# Designing a Minibinder for a Burkholderiaceae Acetyltransferase

The site on this Burkholderiaceae acetyltransferase poses a problem of mixed chemistry. Small nonpolar side chains on a helix and neighboring strands lie among amides, exposed backbone groups and charges of both signs. A binder has to cover the nonpolar surface while giving a partner to any polar group it takes out of water.

Target sequence: MTETIVVRMAHSDDYPNILALQKANQIGNLTEAERKNGFLSAEIPEERIGALASDTGIVVAYDQAEFAGFFCISRLASWRGNAIIDALVASFEQSEEYASHRISETMCLFGPMCLNQVARGKGILEKMIGLAIESAKTQFENAISFIAVDNARSVNAVAKLGYRPVRRFTSGEREYHALIAEFA

Starting minibinder, 65 residues: MTRAEAEALVRELAEQRKGATNIEIEFNFENPYAFWFYVEYDDADGRRREIVIEIPFSAAARRRR

Co-folded model of the target and the binder:
């Protein structure tokens, strides 16, 4: 039996599903055992979801009409002042390969992203990332991301999709991978 | 660089973490850029931690001209 998976850009009717899944996966809302299945270190404020979706977009996925996940594309400038994202940008500015790039003008942020646990293992993340790249490459040359080193599920997922590790960095008391998806 | 050489580097990194004991390293997978490892250890507070750490194959592939 072939399952029907829909991957598309979000509309306002999707926002309650995005916010609910994001809330369920925030690190502070999970036990240590649950965190082994992945967690979020950042979140979209509710008041910003419409502007984000209307500007660079949010990819959503449904599996047989059940909400399966979301994947955000955002401008780095819109996150200025966020401690972790400022540190992510600084880590690229300190890298030999990217120090000379106009990072805020040529790179977008990929994330936050979340999959419903029952939707995992069906290639949905790959489809969401493919659409996100297709959309983002009209304005950006690359996407950057950060993932906590102890978020093993998320690190494995994006590294197996071929994201390039640039370096590790610390923000607060947590260590993160700085990663890049190059659209070339 | 071989996987064995990369594992040795990962062990050195794990041993440098403050207070880390009972270190276990497992090869995870290889992507186009790096060997990736699971590292488990007890931290200074006695909590069991699991992290995923990479060792890149070569700096030469990242050089710009």
């Amino acid at each position: 039996m072939t399952e029907t998976i829909v991957v598309r850009m979000a509309h306002s009717d999707d926002y309650p599903n995005i916010l609910a899944l994001q809330k369920a996966n925030q690190i502070g809302n999970l036990t240590e055992a649950e965190r082994k299945n992945g967690f979020l270190s950042a979140e979209i404020p509710e008041e910003r979801i419409g502007a984000l979706a209307s500007d660079t977009g949010i990819v959503v996925a449904y599996d047989q009409a059940e909400f399966a996940g979301f994947f955000c594309i955002s401008r780095l400038a819109s996150w200025r002042g966020n401690a972790i994202i400022d540190a992510l940008v600084a880590s690229f500015e300190q890298s030999e390969e990217y120090a000379s790039h106009r990072i805020s003008e040529t790179m977008c942020l990929f994330g936050p992203m979340c999959l419903n646990q029952v939707a995992r293992g069906k290639g949905i993340l790959e489809k969401m990332i493919g659409l996100a790249i297709e959309s983002a490459k009209t304005q950006f040359e690359n996407a950057i991301s950060f993932i906590a080193v102890d978020n093993a599920r998320s690190v494995n997922a994006v590294a197996k999709l071929g994201y390039r590790p640039v370096r590790r960095f610390t923000s607060g008391e947590r260590e993160y991978h700085a990663l890049i998806a190059e659209f070339a | 660089m071989t996987r064995a050489e990369a594992e040795a580097l990962v062990r050195e990194l794990a041993e440098q973490r403050k207070g880390a004991t009972n270190i276990e390293i497992e090869f995870n997978f290889e992507n186009p850029y790096a060997f990736w490892f699971y590292v488990e250890y007890d931290d200074a507070d006695g909590r069991r931690r699991e992290i995923v750490i990479e060792i890149p194959f070569s700096a030469a592939a990242r050089r710009r001209r």

Every structure here is a computed model, and whether a mutation helps, hurts or leaves binding alone is decided by calculation, not experiment. Each mutant is built from and compared with the working design, the best one so far. Mutations are always in the binder, and they carry forward only when the mutant becomes the new working design.

## The first and third strands

Phe29Leu is strongly disfavored by the calculation. In the starting design, Phe29 projects from the binder's first strand and lies against Asn156, Ala159 and Lys160 on the target helix. Leucine is also hydrophobic, but it is smaller and lacks the flat ring. The mutant has no reliable bound model, so we can only infer that this design depends on the surface the ring covers.

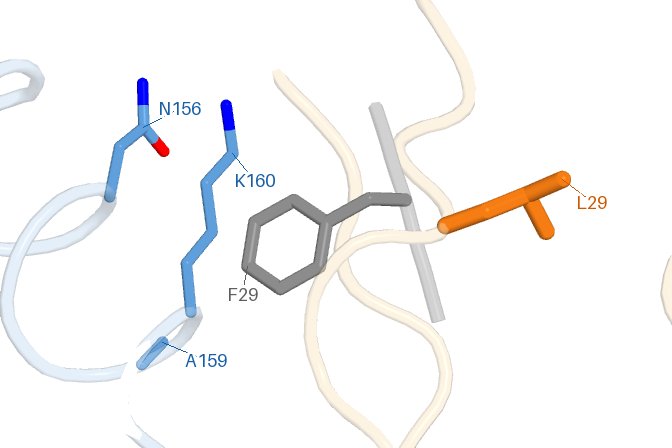
Phe29Leu overlaid on the earlier design's pose near target Asn156, Ala159 and Lys160, with the old side chain in gray, the new one in orange and target residues in blue. Here and below, any dashes link polar atoms that lie close in one sampled model; the discussion ignores those that don't recur across predictions.

The double mutant Val52Met and Glu54Val is predicted to weaken binding severely. Both positions are on the third strand. Val52 nestles against target Ala152 and Val155, while its backbone hydrogen-bonds to the backbone of Val149 and to His177. Glu54 rests on target Pro165 and holds Arg168 through a salt bridge and a backbone hydrogen bond. Methionine needs more room, and valine cannot pair with a charge. Either could be responsible, and no trustworthy complex emerges to tell them apart.

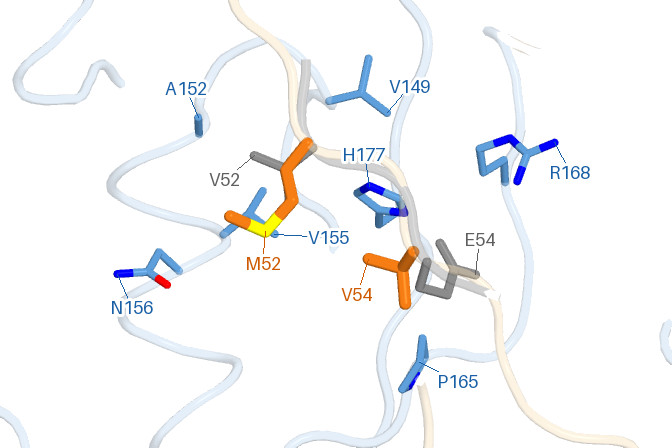
Val52Met and Glu54Val, shown with target Val149, Ala152, Val155, Pro165, Arg168 and His177.

Ile53Gln also underperforms in silico by a wide margin. Ile53, between those two positions, leans on target Arg168, whose side chain offers a hydrocarbon stem as well as a charged tip. Glutamine brings a polar amide and gives up the beta branching that suits a strand. Poorer packing or a less stable strand could explain why the mutant cannot be placed with confidence.

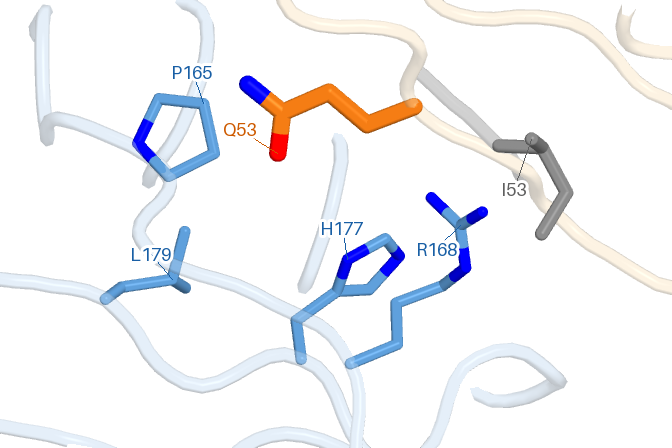
Ile53Gln superimposed on the earlier pose, near target Pro165, Arg168, His177 and Leu179.

## The first helix and its adjoining loop

Leu13Asp together with Arg17Tyr is predicted to improve binding. Leu13, in the binder's first helix, only grazes target Arg168, whereas aspartate forms a salt bridge with it. In the loop, Arg17 gives up a salt bridge to target Glu175, but tyrosine both hydrogen-bonds to that glutamate and lies against it. Binder Ile53 also gains contact with target Val149 and His177. Both new side chains suit their partners, though we cannot divide the credit between them. This mutant becomes the working design.

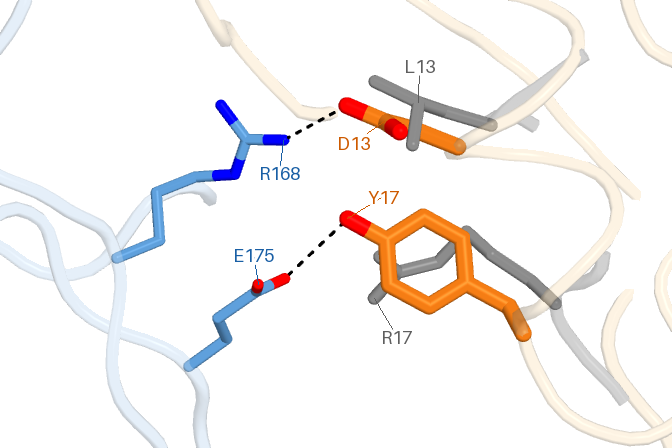
Leu13Asp and Arg17Tyr beside target Arg168 and Glu175.

## Contacts with the target helix and Arg168

Combining Phe29Glu with Val52Ser is expected to hurt badly. Both mutations put polar groups where hydrophobic side chains meet the target helix, around Ala159 and around Ala152 and Val155 respectively. Glutamate might in principle reach target Lys160, but no credible bound arrangement appears. Lost nonpolar contact is a plausible cause, at either position or both.

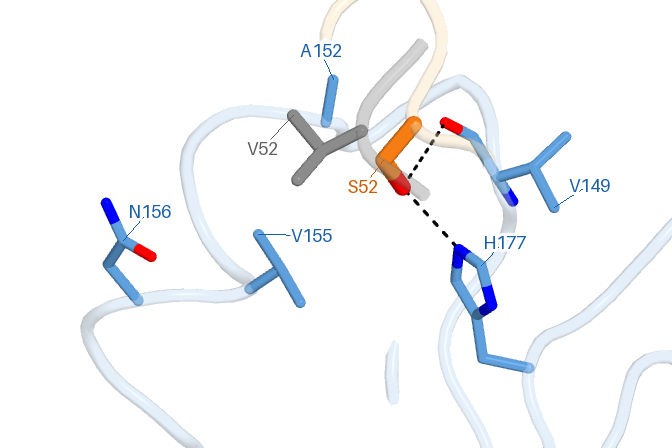
Val52Ser among target Val149, Ala152, Val155, Asn156 and His177.

Val52Tyr, on its own, is predicted to impair binding sharply. Valine fits against target Ala152 and Val155 right where the binder's backbone bonds to the target. A tyrosine ring probably needs more space than is available, and making room could pull those hydrogen bonds apart. With no dependable model this remains an inference, but a need for a compact nonpolar residue fits the methionine and serine mutants too.

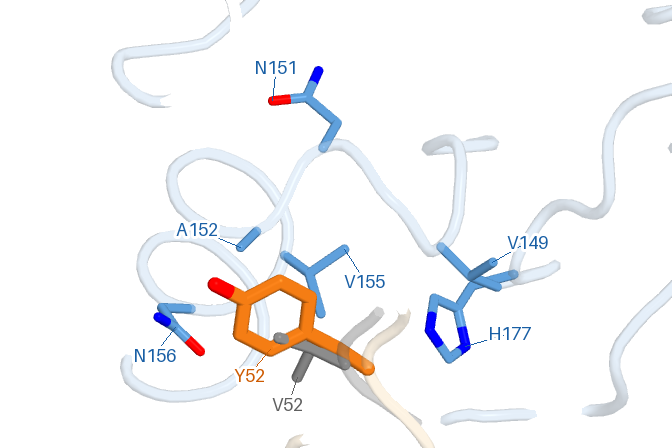
Val52Tyr placed on the earlier pose, with target Val149, Ala152, Val155 and His177 nearby.

Glu54Asp outperforms the working design in silico and replaces it. Aspartate keeps the contact with target Pro165, along with the salt bridge and backbone hydrogen bond to Arg168. It loses a hydrogen bond to His177 that glutamate makes in the preceding design, and binder Arg65 now sits near the like-charged Arg168. These changes do not explain the gain. One possibility is that the shorter side chain gives up less freedom of motion to form the same ion pair.

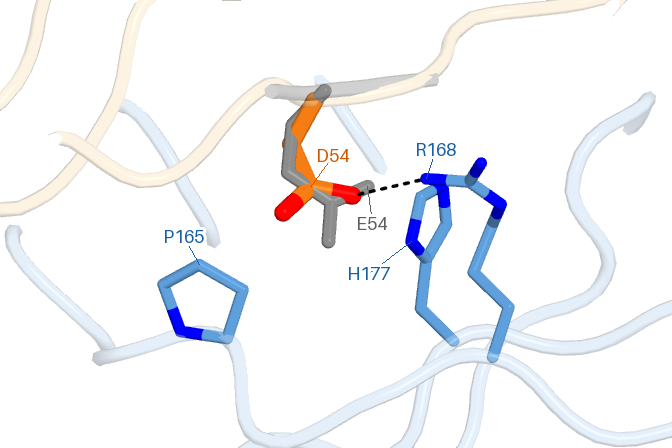
Glu54Asp with target Pro165, Arg168 and His177.

The calculation disfavors Phe29Ser paired with Asp54Thr. Serine only brushes target Ala159, where the ring spanned Asn156, Ala159 and Lys160. Threonine stays on target Pro165 but loses the salt bridge and backbone hydrogen bond to Arg168.

The surroundings adjust as well. Binder Tyr33 leaves target Tyr163 and Pro165, binder Trp36 trades His177 for Val158, binder Ala34 reaches Pro165, and binder Tyr17 gains a hydrogen bond to Arg168. The new contacts apparently do not make up for the losses, but neither mutation can be blamed alone.

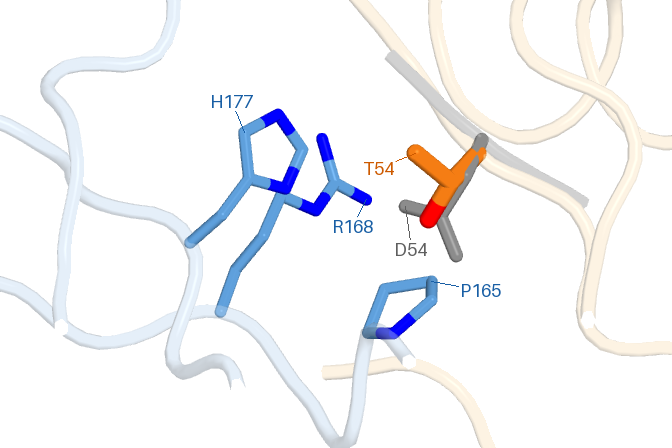
Asp54Thr next to target Pro165, Arg168 and His177.

## Charges on the third strand and the neighboring second strand

For Arg49Asp, the prediction is much weaker binding. Arg49, on the third strand, forms a salt bridge with target Asp150 in the working design. The mutation leaves two carboxylates close together, and binder Tyr17 also stops packing against target Glu175. Reversing a charge removes an attraction and adds a repulsion at once, which probably accounts for the size of the effect.

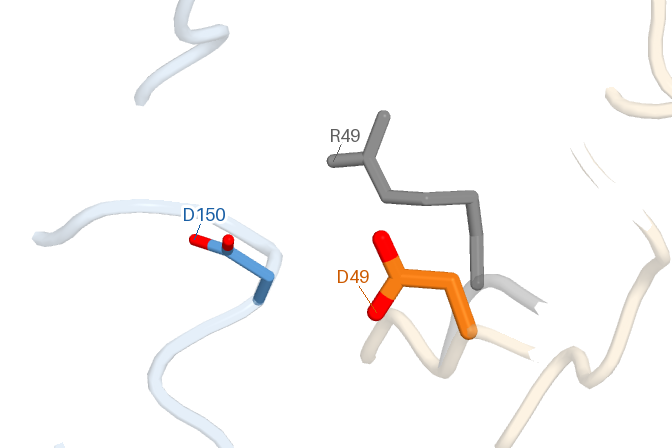
Arg49Asp and target Asp150.

Tyr38Trp with Glu50Asp leaves predicted binding essentially unchanged, and the pair is not kept. On the second strand, Tyr38 hydrogen-bonds to target Asn156, while tryptophan instead rests on Ala152. On the third, Glu50 forms a salt bridge with target Lys36, while the shorter aspartate makes only glancing contact with Lys36 and Asp150. New packing may offset the lost polar interactions, or these interactions may simply contribute little.

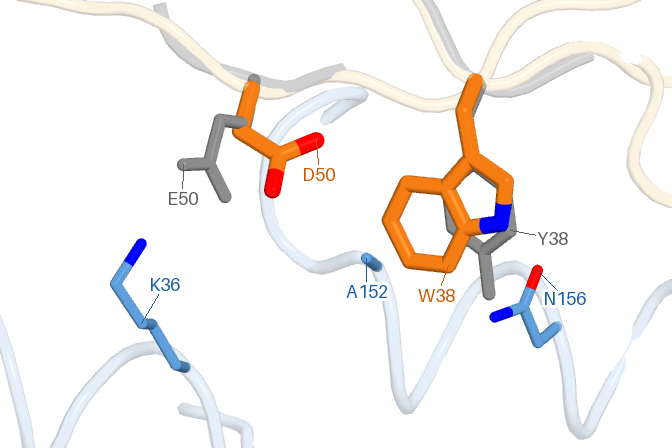
Tyr38Trp and Glu50Asp, with target Lys36, Ala152 and Asn156.

## Around the end of the target helix

Tyr33Ile plus Ile53Val is heavily disfavored in the calculation. Tyr33, in the loop after the binder's first strand, spreads over target Tyr163, Arg164 and Pro165. Ile53 by now touches target Val149, Arg168 and His177. Both replacements are hydrophobic but smaller, so they may leave gaps. The mutant yields no convincing complex, and the two effects cannot be separated.

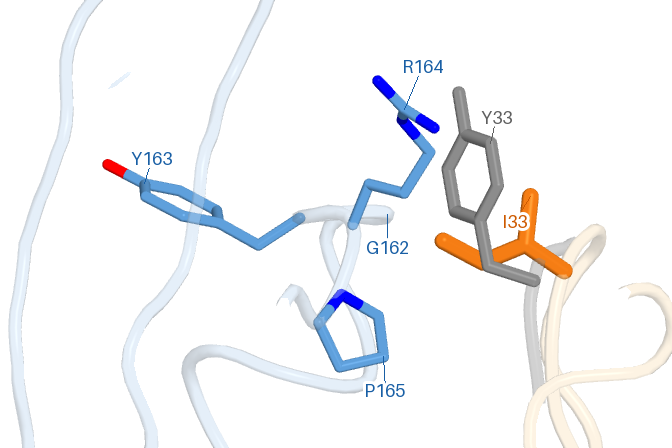
Tyr33Ile beside target Gly162, Tyr163, Arg164 and Pro165.

Asn31Arg and Glu50Gln together are expected to hurt a great deal. Asn31, on the first strand, hydrogen-bonds to the backbone of target Ala159 and Tyr163, where the helix runs into a loop. Arginine is much longer and brings positive charge near target Lys160. Glutamine at position 50 removes the charge that pairs with target Lys36. Both changes are plausible liabilities, but the bound geometry is too uncertain to show what happens.

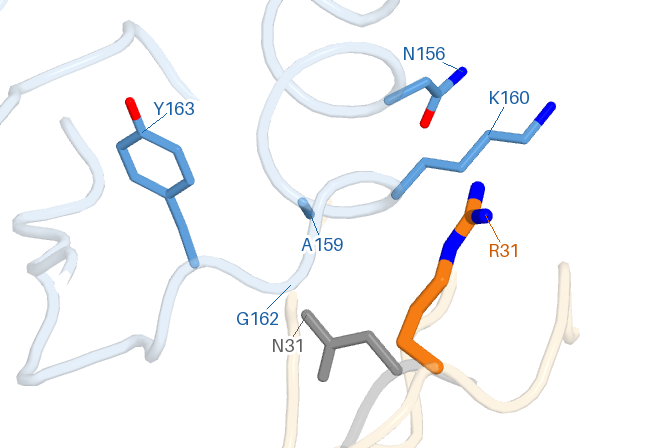
Asn31Arg set onto the earlier pose, near target Ala159, Lys160, Gly162 and Tyr163.

Asn31Gln alone is predicted to weaken binding drastically, again with no reliable complex. Glutamine keeps the amide and adds just one methylene group. The target's backbone at Ala159 and Tyr163 has little freedom to follow a displaced partner, so the likely requirement is asparagine's particular reach. That reading also fits the arginine mutant.

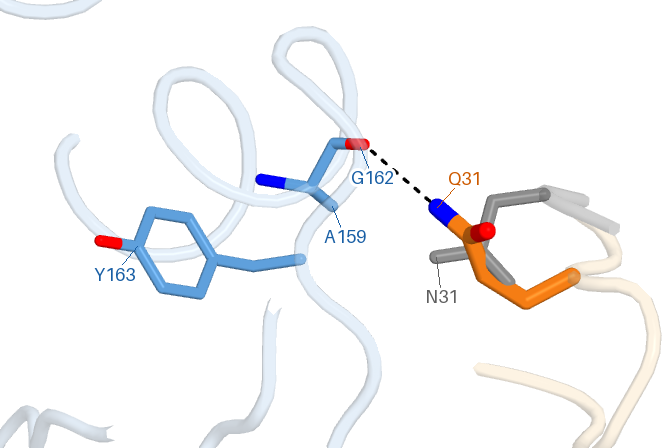
Asn31Gln with target Ala159, Gly162 and Tyr163.

Phe29Leu, made this time in the design carrying Asp13, Tyr17 and Asp54, is favored by the calculation and joins the working design. Leucine retains contact with target Ala159 and Lys160 but lets go of Asn156. Binder Ala34 takes over from Tyr33 against target Pro165, and binder Arg64 gains contact with Val166.

The same mutation was strongly disfavored in the starting design, so the ring is not an absolute requirement. The contacts do not fully explain the reversal. Perhaps the acquired mutations anchor the binder well enough for it to settle around a smaller side chain. A mutation's predicted effect depends on the sequence around it.

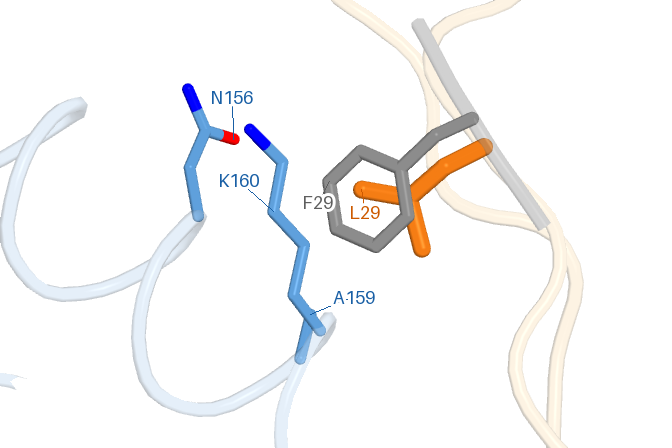
Phe29Leu against target Asn156, Ala159 and Lys160.

## The Val149 and Asp150 loop

Ile51Glu greatly underperforms in silico. Ile51, on the third strand, lies against target Val149 and Asp150. Glutamate would set a negative charge against a hydrocarbon side chain and beside another acid. Desolvation and repulsion are both likely costs, although there is no well-defined bound model to confirm them.

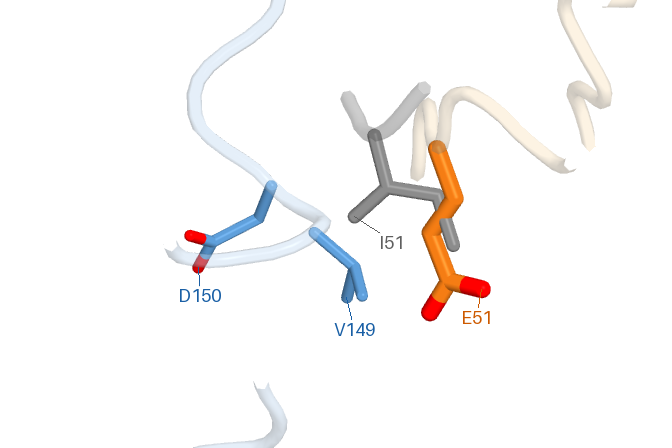
Ile51Glu near target Val149 and Asp150.

## What the target asks of a binder

The best design carries Leu13Asp, Arg17Tyr, Phe29Leu and Glu54Asp. It is predicted to bind far better than the starting design, and its interface is modelled with confidence.

Final sequence: MTRAEAEALVREDAEQYKGATNIEIEFNLENPYAFWFYVEYDDADGRRREIVIDIPFSAAARRRR

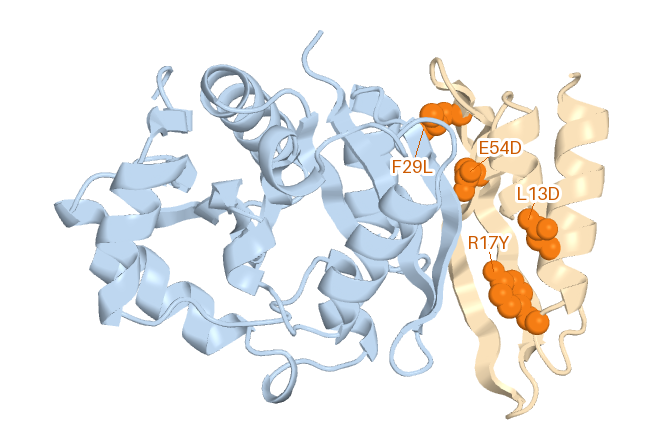
The final complex, with the target in pale blue, the binder in pale orange and side chains that differ from the start as orange spheres.

The predictions favor a closely fitted, nonpolar stretch on the binder's third strand. Ile51 covers target Val149, Val52 fits against Ala152 and Val155 while its backbone bonds to the target, and Ile53 reaches Val149, Arg168 and His177. Avoid charge at 51, bulk at 52 and a polar amide at 53.

Along the target helix and the loop beyond it, the models favor a hydrophobic residue at binder position 29, with leucine preferred once the other mutations are present, and the short amide of Asn31. Binder Tyr33 and Trp36 supply aromatic cover in this region, although Tyr33 was changed only in a pair and Trp36 never. Positions 38 and 50 appear more tolerant, at least of the conservative pair tried.

Around that core, the calculations favor complementary polar groups: aspartates at binder positions 13 and 54 for target Arg168, and tyrosine at 17 for Glu175, with 13 and 17 supported only as a pair. Position 49 is best kept positive. Its arginine pairs with target Asp150 in an intermediate design and with Glu32 in the final one, and an acid in its place is predicted to weaken binding greatly.